Client: The target is the DUF4087 domain-containing protein from Sphingomonas. Its sequence, which may be one domain of the whole, is: MSIIDLARPRYFQLARRSRDAVMKLISACSIGAALSFLAWSAMPARASSAKLAPTLETRCGWFVNVTPGNFELDDAQGQWTLAQQGGYQAEGLDALPDMSAKGWVAINGPHGHSCACMTVSVDRSTMLVTHFYAARPVPLERCRADRRLPKP
The starting binder, a minibinder of 66 residues, is: GVETVRYRSKRFDVEIPKGGEVYVEALPNFYIVWFKSPKTGKWRMINVPEEDIEVDEEKKTLRFLR

The predicted pose of the binder on its target:
């Protein structure tokens, strides 16, 4: 038998997984299936990607969660997406530790930013974090003193 | 003091104040829960696997299953 504990907070807010990828991408034409064979010859064949082992990188910068469900790491090379409303989530993101443990700046309720270093793999063509392995918060001064970083 | 609910997992061992402010973010396979520490008053965040928690938006409750 599991032990069940119930919290009844005075104030409660739930940010949903995105239904917000609200896929209103509505297929407009069901009738146009008839005549597209000639268009195929105009498409360039895109080479299948070669499968390479993921490259692990340590990246340090602003960890940003100013709106629910949207997570970024902003470093000197740009803004890397960890999670986005609409369902994107880096593989392994459930290993995210308490990112508020050091130097958290709350801007929107609890949401805000901190400075962190992360072990990740990325896709530079999409600016996505493809795999998340670990993160640690670091003092804010590390990011604030780094001239290469944007403001969070 | 403040009455709390305790949640314990491999990575987290926290006490969440009953009657406090709580923000919950639902990701594809886990929840992030923000609460104020009863000791420091500062925001804390944890992640909770879906199998460890029931979230009831209508009743505004969190029920930990472990």
């Amino acid at each position: 038998m599991s032990i069940i504990d119930l919290a009844r907070p005075r104030y409660f807010q739930l940010a949903r997984r995105s239904r917000d990828a609200v896929m209103k991408l509505i297929s407009a034409c069901s009738i146009g299936a008839a005549l597209s064979f000639l268009a195929w010859s105009a498409m360039p064949a895109r080479a299948s990607s070669a499968k390479l082992a993921p490259t692990l990188e340590t990246r340090c910068g602003w960890f940003v969660n100013v709106t629910p469900g949207n997570f970024e790491l902003d470093d000197a090379q740009g803004q890397w997406t960890l999670a986005q409303q609409g369902g994107y989530q880096a593989e392994g993101l459930d290993a995210l530790p308490d990112m508020s443990a050091k130097g958290w700046v709350a801007i929107n309720g609890p949401h805000g930013h901190s400075c962190a270093c992360m072990t990740v793999s990325v896709d530079r063509s999409t600016m996505l974090v493809t795999h998340f392995y670990a993160a640690r918060p670091v003092p804010l001064e590390r990011c604030r003193a780094d001239r290469r970083l944007p403001k969070p | 003091g403040v009455e709390t609910v305790r949640y314990r997992s491999k990575r987290f061992d926290v006490e969440i104040p009953k009657g406090g402010e709580v923000y919950v973010e639902a990701l594809p396979n886990f929840y992030i829960v923000w609460f104020k520490s009863p000791k420091t008053g500062k925001w804390r965040m944890i992640n909770v696997p879906e199998e460890d928690i029931e979230v009831d938006e209508e009743k505004k409750t969190l029920r930990f299953l472990r």
Everything said here about binding is a computed judgement, drawn from how a structure prediction model rated each modelled interface, and none of it is a measurement.

Client: Round one is F64R. F64 sits in the binder's last strand, with its ring only grazing the target's I3 and I4. How does the variant compare with the parent in affinity for the target?

Consultant: It is predicted to match the parent closely, so the parent stays as it is. R64 lies loosely near the target's M1, S2 and I3, and a backbone pairing between the binder's A26 and the target's A15 disappears. F64 has little contact to lose here, which probably explains why trading an aromatic ring for a charged chain costs so little.

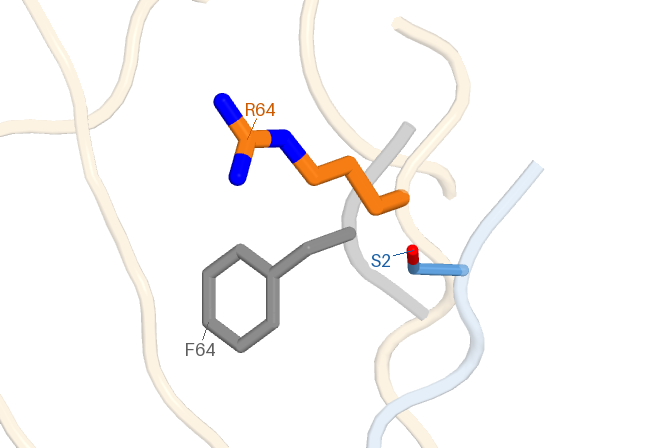
Close-up of F64R, with the old side chain in gray, the new one in orange and the target's S2 in blue. Only one of the repeated predictions is pictured each time, with dashes for its possible hydrogen bonds; a bond that most other predictions lack is treated as absent in the text.

Client: Next, E21R. E21 is in a binder loop, at the margin of the target's R10. Is the favourability of binding affected by turning that acid into a base?

Consultant: The prediction is that it is essentially unaffected, and the parent is kept. R21 finds no lasting partner on the target. An acid near R10 could in principle attract it, but E21 makes no salt bridge in the model, so reversing its charge likely removes little.

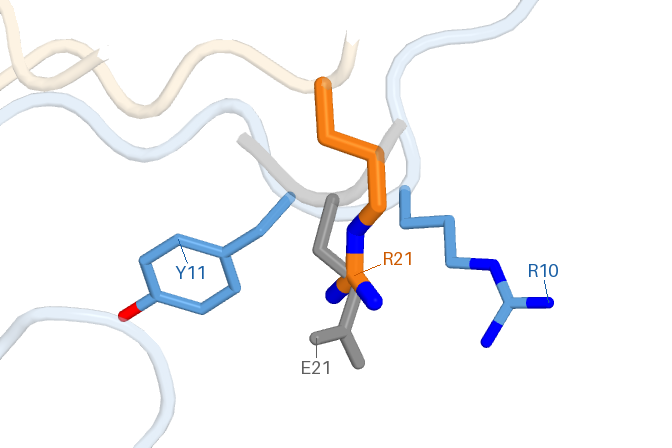
Close-up of E21R, with the target's R10 and Y11 drawn.

Client: Now V5A. V5 is in the binder's first strand and rests against the target's L6, one greasy side chain on another. If we swap in alanine, does the binder hold on any differently?

Consultant: Not really, according to the prediction, and the parent stays. A5 is too short to keep a steady contact with L6, and the A26 to A15 backbone pairing goes too. The contact with L6 is apparently a minor one in this pose.

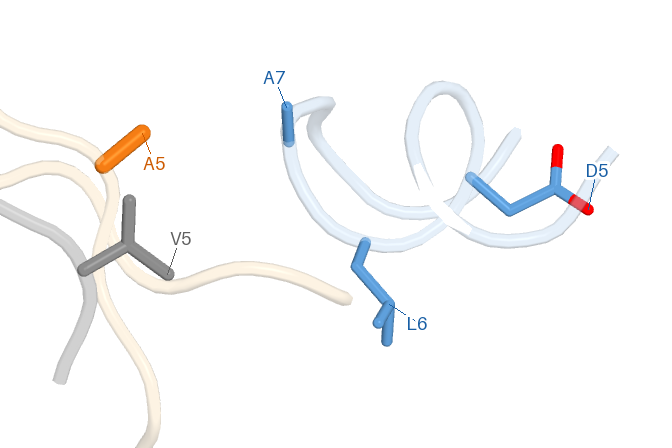
Close-up of V5A, with the target's D5, L6 and A7 drawn.

Client: Round four is K60R. K60 is in the last strand, its chain lying along the target's F12. Arginine keeps the positive charge. How does it compare with the parent?

Consultant: It is predicted to outperform it, so K60R becomes the new parent. The whole binder settles differently on the target. R60 pairs through its backbone with L6, its side chain hydrogen-bonds to the backbone of A7, and it lies against R8 despite the like charge. Elsewhere, K18 pairs with the target's D5 and V22 with its A7, both through backbone, while F12 of the binder leaves D98. The gain probably belongs to the new placement as a whole, since charge alone has not changed.

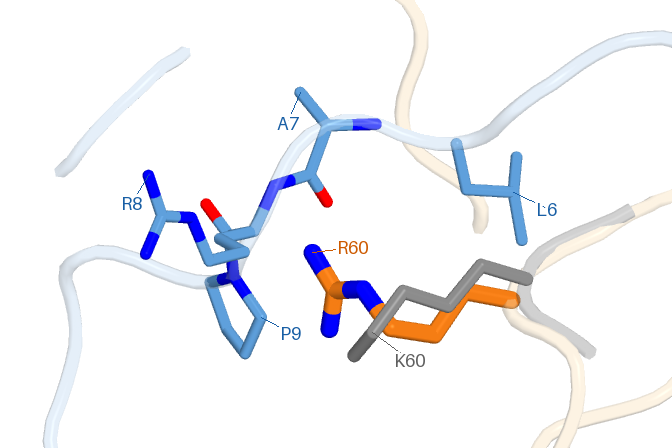
Close-up of K60R, with the target's L6, A7, R8 and P9 drawn.

Client: With K60R in place, V5 now packs against the target's S2 and I4. What does V5H do to the favourability of binding?

Consultant: It is predicted to go down, and the K60R parent is retained. H5 still packs on S2 and I4 and even adds a hydrogen bond to S2. However, the backbone pairings of K18 with D5 and V22 with A7 are lost. A polar ring is probably a poorer match for I4 than valine, and one extra hydrogen bond does not make up for it.

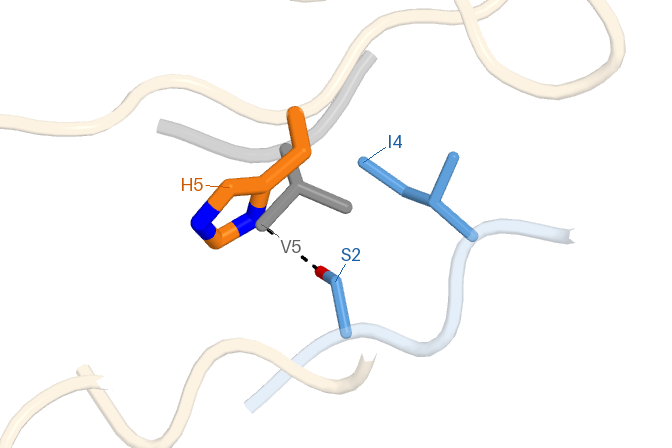
Close-up of V5H, with the target's S2 and I4 drawn.

Client: Then R11A. R11 is in a binder loop, where its side chain hydrogen-bonds to the backbone of the target's D94, A95 and L96 and packs on A95. Does the binder hold on any differently without it?

Consultant: Yes, it is predicted to lose hold, and the replacement is dropped. A11 has no steady contact with the target. N47 and E57 pick up packing on L96 and F12, but E25 lets go of N65 and G69. The likely reason is simple: alanine has no polar group in its side chain to replace those hydrogen bonds.

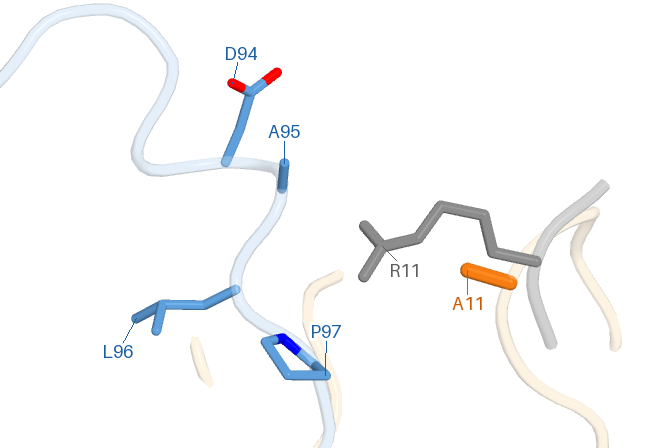
Close-up of R11A, with the target's D94, A95, L96 and P97 drawn.

Client: V55S next. V55 is in the sixth strand and only brushes the target's L6. How does the serine variant compare with the parent?

Consultant: It is predicted to fall far short, one of the large effects, so V55 stays. S55 touches nothing steadily, the pose shifts, and the backbone pairings at K18 and V22 vanish. V55's own contact is too slight to account for this. Putting a polar side chain in place of a greasy one may upset the binder's own packing, but the contacts cannot confirm that.

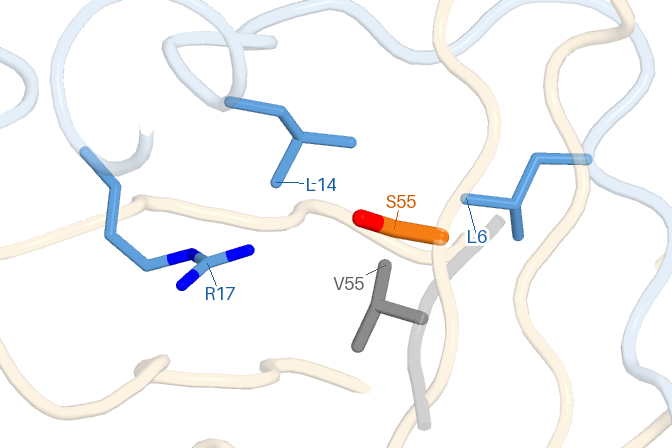
Close-up of V55S, with the target's L6, L14 and R17 drawn.

Client: Back to position 21, with E21D. In the current parent E21 lies at the edge of the target's A7. The charge is kept and the chain is one carbon shorter. Is the favourability affected?

Consultant: It is predicted to go down, and the parent is unchanged. D21 sits near A7 much as E21 does. The differences are elsewhere: K18 loses its pairing with D5 and E25 its contacts with N65 and G69, while E50 gains a salt bridge with R19 of the target. Nothing at position 21 itself explains the drop.

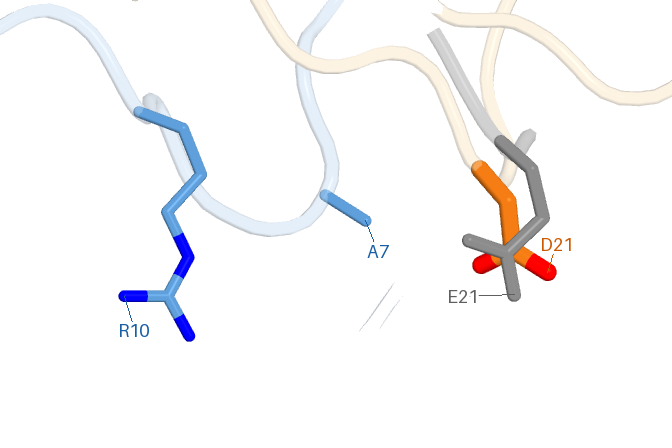
Close-up of E21D, with the target's A7 and R10 drawn.

Client: E21R was tried on the starting design. On the K60R parent, does it change how the binder holds the target?

Consultant: Yes, this time it is predicted to lose hold, so E21 remains. R21 again only skirts A7, but the backbone pairings of K18 with D5 and V22 with A7 are gone, and V22 moves from I4 to L6. The target has R8 and R10 close by, so a positive charge may be unwelcome in this pose. The same replacement can evidently score differently once the binder sits differently.

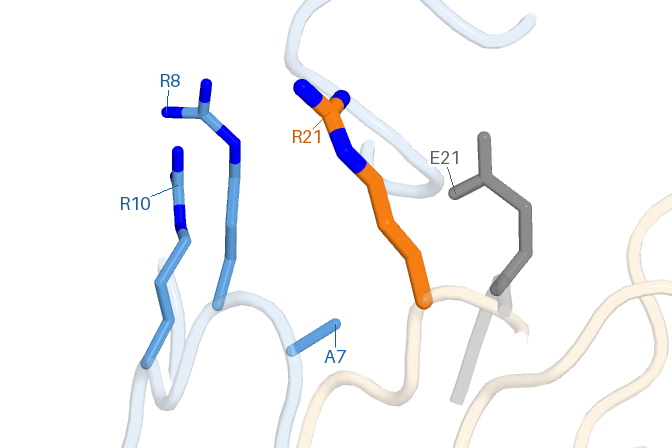
Close-up of E21R on the K60R parent, with the target's A7, R8 and R10 drawn.

Client: W34T looks drastic. W34, in the fourth strand, packs on the target's S100, W104, P110 and H111. How does threonine compare?

Consultant: It is predicted to match the parent closely, and W34 is kept. T34 holds on to P110 alone. Meanwhile M45 moves onto W104, giving up L96 and M99, and W43 reaches A106. Those neighbours may be covering for the missing ring, which would make this broad contact less decisive than its size suggests.

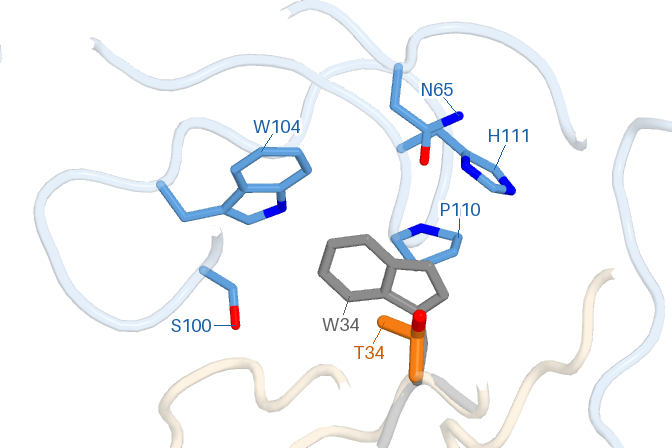
Close-up of W34T, with the target's N65, S100, W104, P110 and H111 drawn.

Client: Position 55 again, with V55A. The side chain stays greasy but shrinks. Is binding any less favourable?

Consultant: The prediction says yes, it goes down, though less steeply than with serine. The parent stands. A55 actually gains packing on the target's F12, as do V24 and E57, while K18 loses its pairing with D5 and Y23 its contact with A7. Extra contact with F12 therefore does not rescue the variant. Valine's bulk seems to matter here, for reasons the contacts leave open.

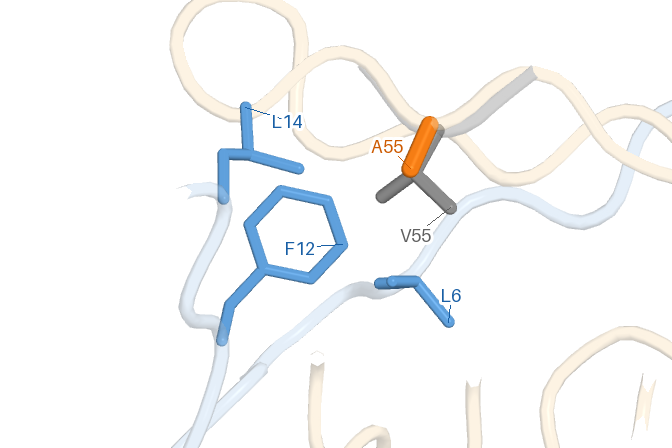
Close-up of V55A, with the target's L6, F12 and L14 drawn.

Client: K18A, then. K18 is in a loop and pairs through its backbone with the target's D5. If we remove the long charged chain, does the binder hold on any differently?

Consultant: Yes, it is predicted to hold less well, and K18 stays. A18 has no steady contact, the pose shifts, and contacts from Y23 to A7 and from E25 to N65 and G69 go with it. Alanine still has a backbone to pair with, so the lost side chain probably matters through its length or charge.

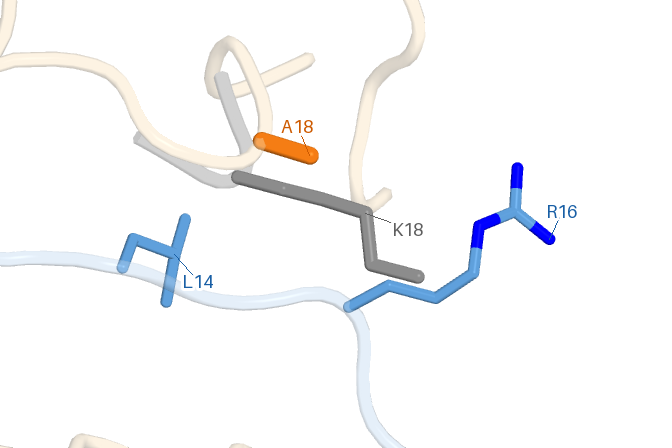
Close-up of K18A, with the target's L14 and R16 drawn.

Client: Now P28R. P28 is in a loop, packed on the target's G87 and Q89. How does arginine compare with the parent?

Consultant: It is predicted to outperform it, so the parent now carries K60R+P28R. The R28 side chain hydrogen-bonds to the backbone of G87, its own backbone bonds to Q89, and it still packs on Q89. E25 loses G69 and F30 loses Q89, without cancelling the predicted gain. A long polar chain can probably use this polar patch in ways proline cannot.

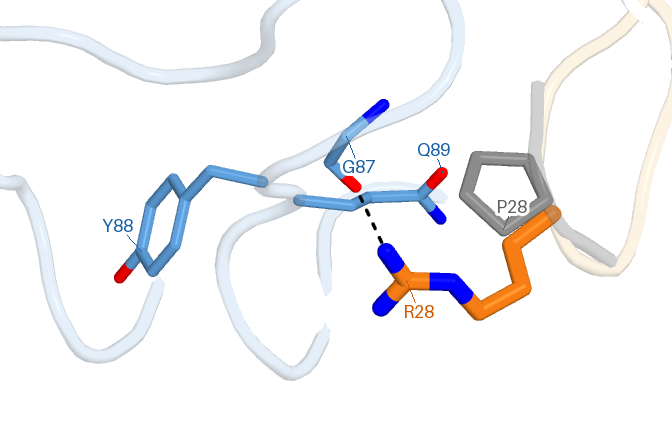
Close-up of P28R, with the target's G87, Y88 and Q89 drawn.

Client: On this parent, K18R keeps the charge at position 18, where the lysine's backbone pairs with D5. What happens to the favourability?

Consultant: It is predicted to stay about where it is, and K18 is retained. R18 keeps the D5 pairing, packs on the target's M1 and hydrogen-bonds to the backbone of I3. Those additions bring no visible benefit, but a long positive chain is clearly accepted here.

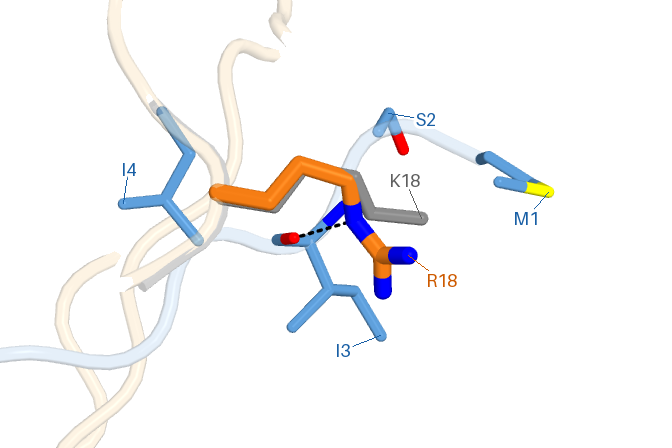
Close-up of K18R, with the target's M1, S2, I3 and I4 drawn.

Client: E25D is next. E25, in the third strand, packs on the target's P68, F71 and H111 and hydrogen-bonds to the backbone of G69. Does the shorter acid hold any differently?

Consultant: Not really, by the prediction, and E25 stays. D25 keeps the bond to G69's backbone, adds hydrogen bonds to N65 and H111, and gives up F71. The K18 to D5 pairing disappears, yet the result holds, so that pairing is not decisive by itself. The retained acid is probably what counts.

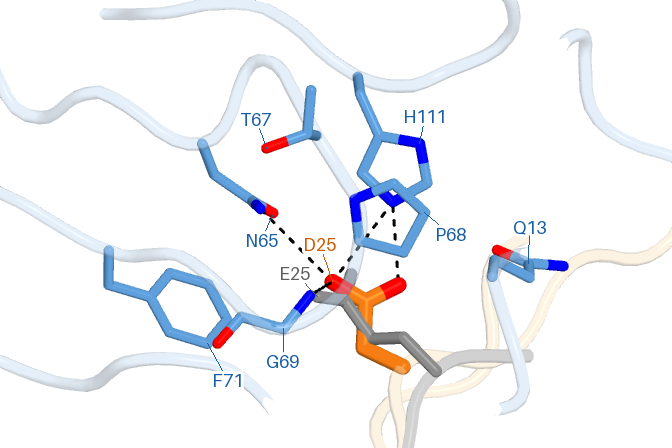
Close-up of E25D, with the target's Q13, N65, T67, P68, G69, F71 and H111 drawn.

Client: L65W, near the binder's tail. L65 merely skims the target's M1, and tryptophan offers far more surface. How does it compare?

Consultant: It is predicted to fall short, so L65 stays. W65 does pack on S2 and I4, but the pose shifts and V5 loses both of those residues, while I16 loses I4. The large ring probably displaces smaller greasy side chains that already fit there.

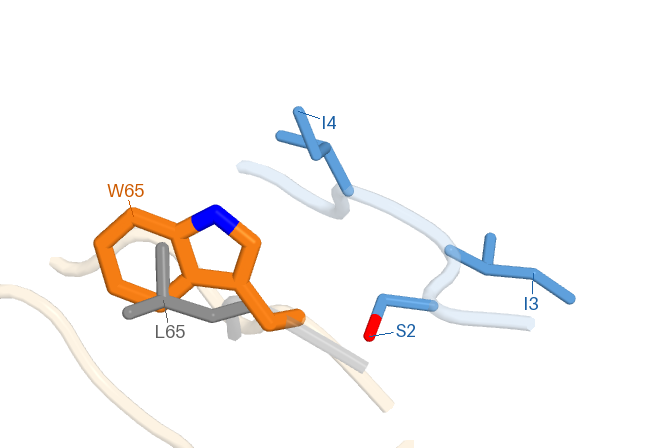
Close-up of L65W, with the target's S2, I3 and I4 drawn.

Client: And the last residue, R66V? R66 hovers near M1 without a firm contact. Is binding affected?

Consultant: It is predicted to be unaffected, and the parent is kept. V66 makes no steady contact, and F64 drops its packing on I4. With so little engaged at the tail, losing the charge likely matters little.

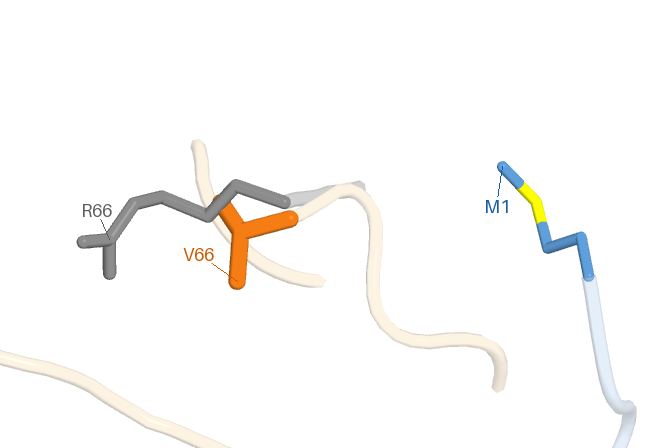
Close-up of R66V, with the target's M1 drawn.

Client: E25G goes further than E25D, removing the side chain that packs on P68, F71 and H111 and bonds to G69's backbone. Does the binder hold on any differently?

Consultant: Yes, it is predicted to lose hold badly, and E25 remains. G25 only skims P68 and G69. R28 gains a salt bridge with the target's E91 but lets go of G87's backbone. Glycine has no acid to offer, which probably accounts for much of the contrast with aspartate.

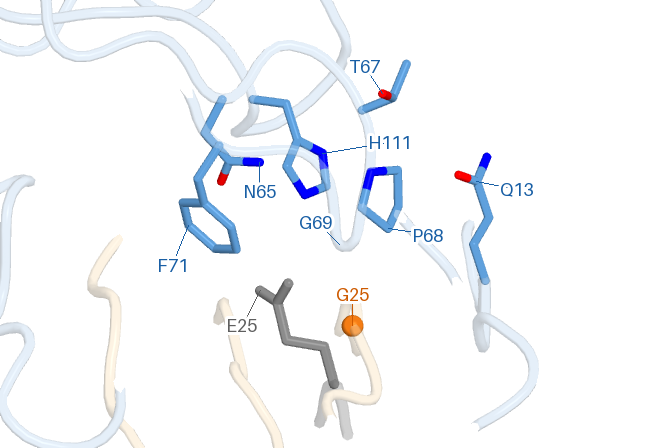
Close-up of E25G, with the target's Q13, N65, T67, P68, G69, F71 and H111 drawn.

Client: N47P, in the fifth strand. The N47 side chain hydrogen-bonds to the backbone of the target's D94 and L96. How does proline compare?

Consultant: It is predicted to outperform the parent, and it is carried forward. P47 gives up those hydrogen bonds and packs on L96 and P97 instead. F12 of the binder also reaches P97, Y23 reaches P9 and M45 reaches F63, while W34 leaves S100. Greasy contact with L96 and P97 probably suits this spot better than the asparagine's polar one.

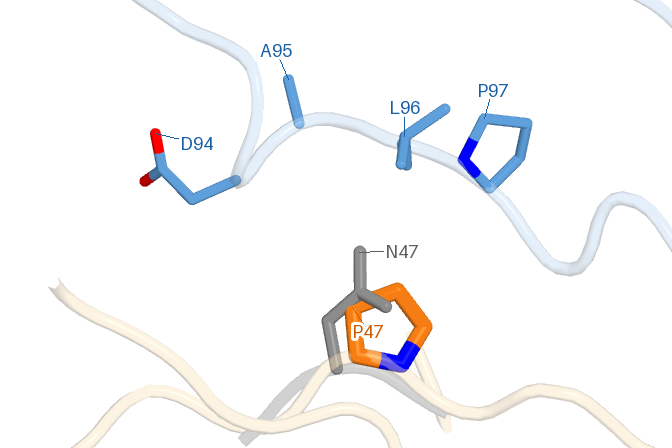
Close-up of N47P, with the target's D94, A95, L96 and P97 drawn.

Client: Are there further rounds, and which design stands best?

Consultant: That is the last. The best is the current parent, K60R+P28R+N47P, predicted to bind far better than the starting design. Its sequence is: GVETVRYRSKRFDVEIPKGGEVYVEALRNFYIVWFKSPKTGKWRMIPVPEEDIEVDEEKRTLRFLR

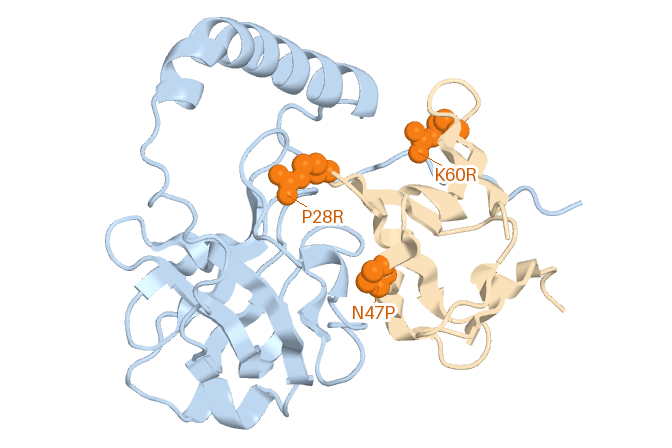
The whole final complex, with the target in pale blue, the binder in pale orange and the side chains that differ from the start as orange spheres.

Client: So what does this target want from a binder?

Consultant: The predictions favor arginine at three places. R60 works beside L6, A7 and R8, R11 holds the backbone of D94, A95 and L96, and R28 works around Q89, with a salt bridge to E91 in the final model. Position 25 needs an acid: glutamate and aspartate score alike, and glycine does far worse. Position 18 favors a long positive chain, lysine or arginine, over alanine.

Greasy side chains suit other spots. P47 covers L96 and P97. At position 5, valine against S2 and I4 is favored over histidine, although alanine cost nothing in the original pose. Valine is also favored at 55 over alanine and especially serine, though it hardly meets the target.

What should be avoided is cutting the side chain at 11, 18 or 25, adding bulk at 65, or altering E21 in the newer pose. Some positions look tolerant: W34T and R66V changed little, and so did F64R, but that was tested only before the pose moved. Contact count alone is a weak guide, since W34 touches much and tolerates change while V55 touches little and does not.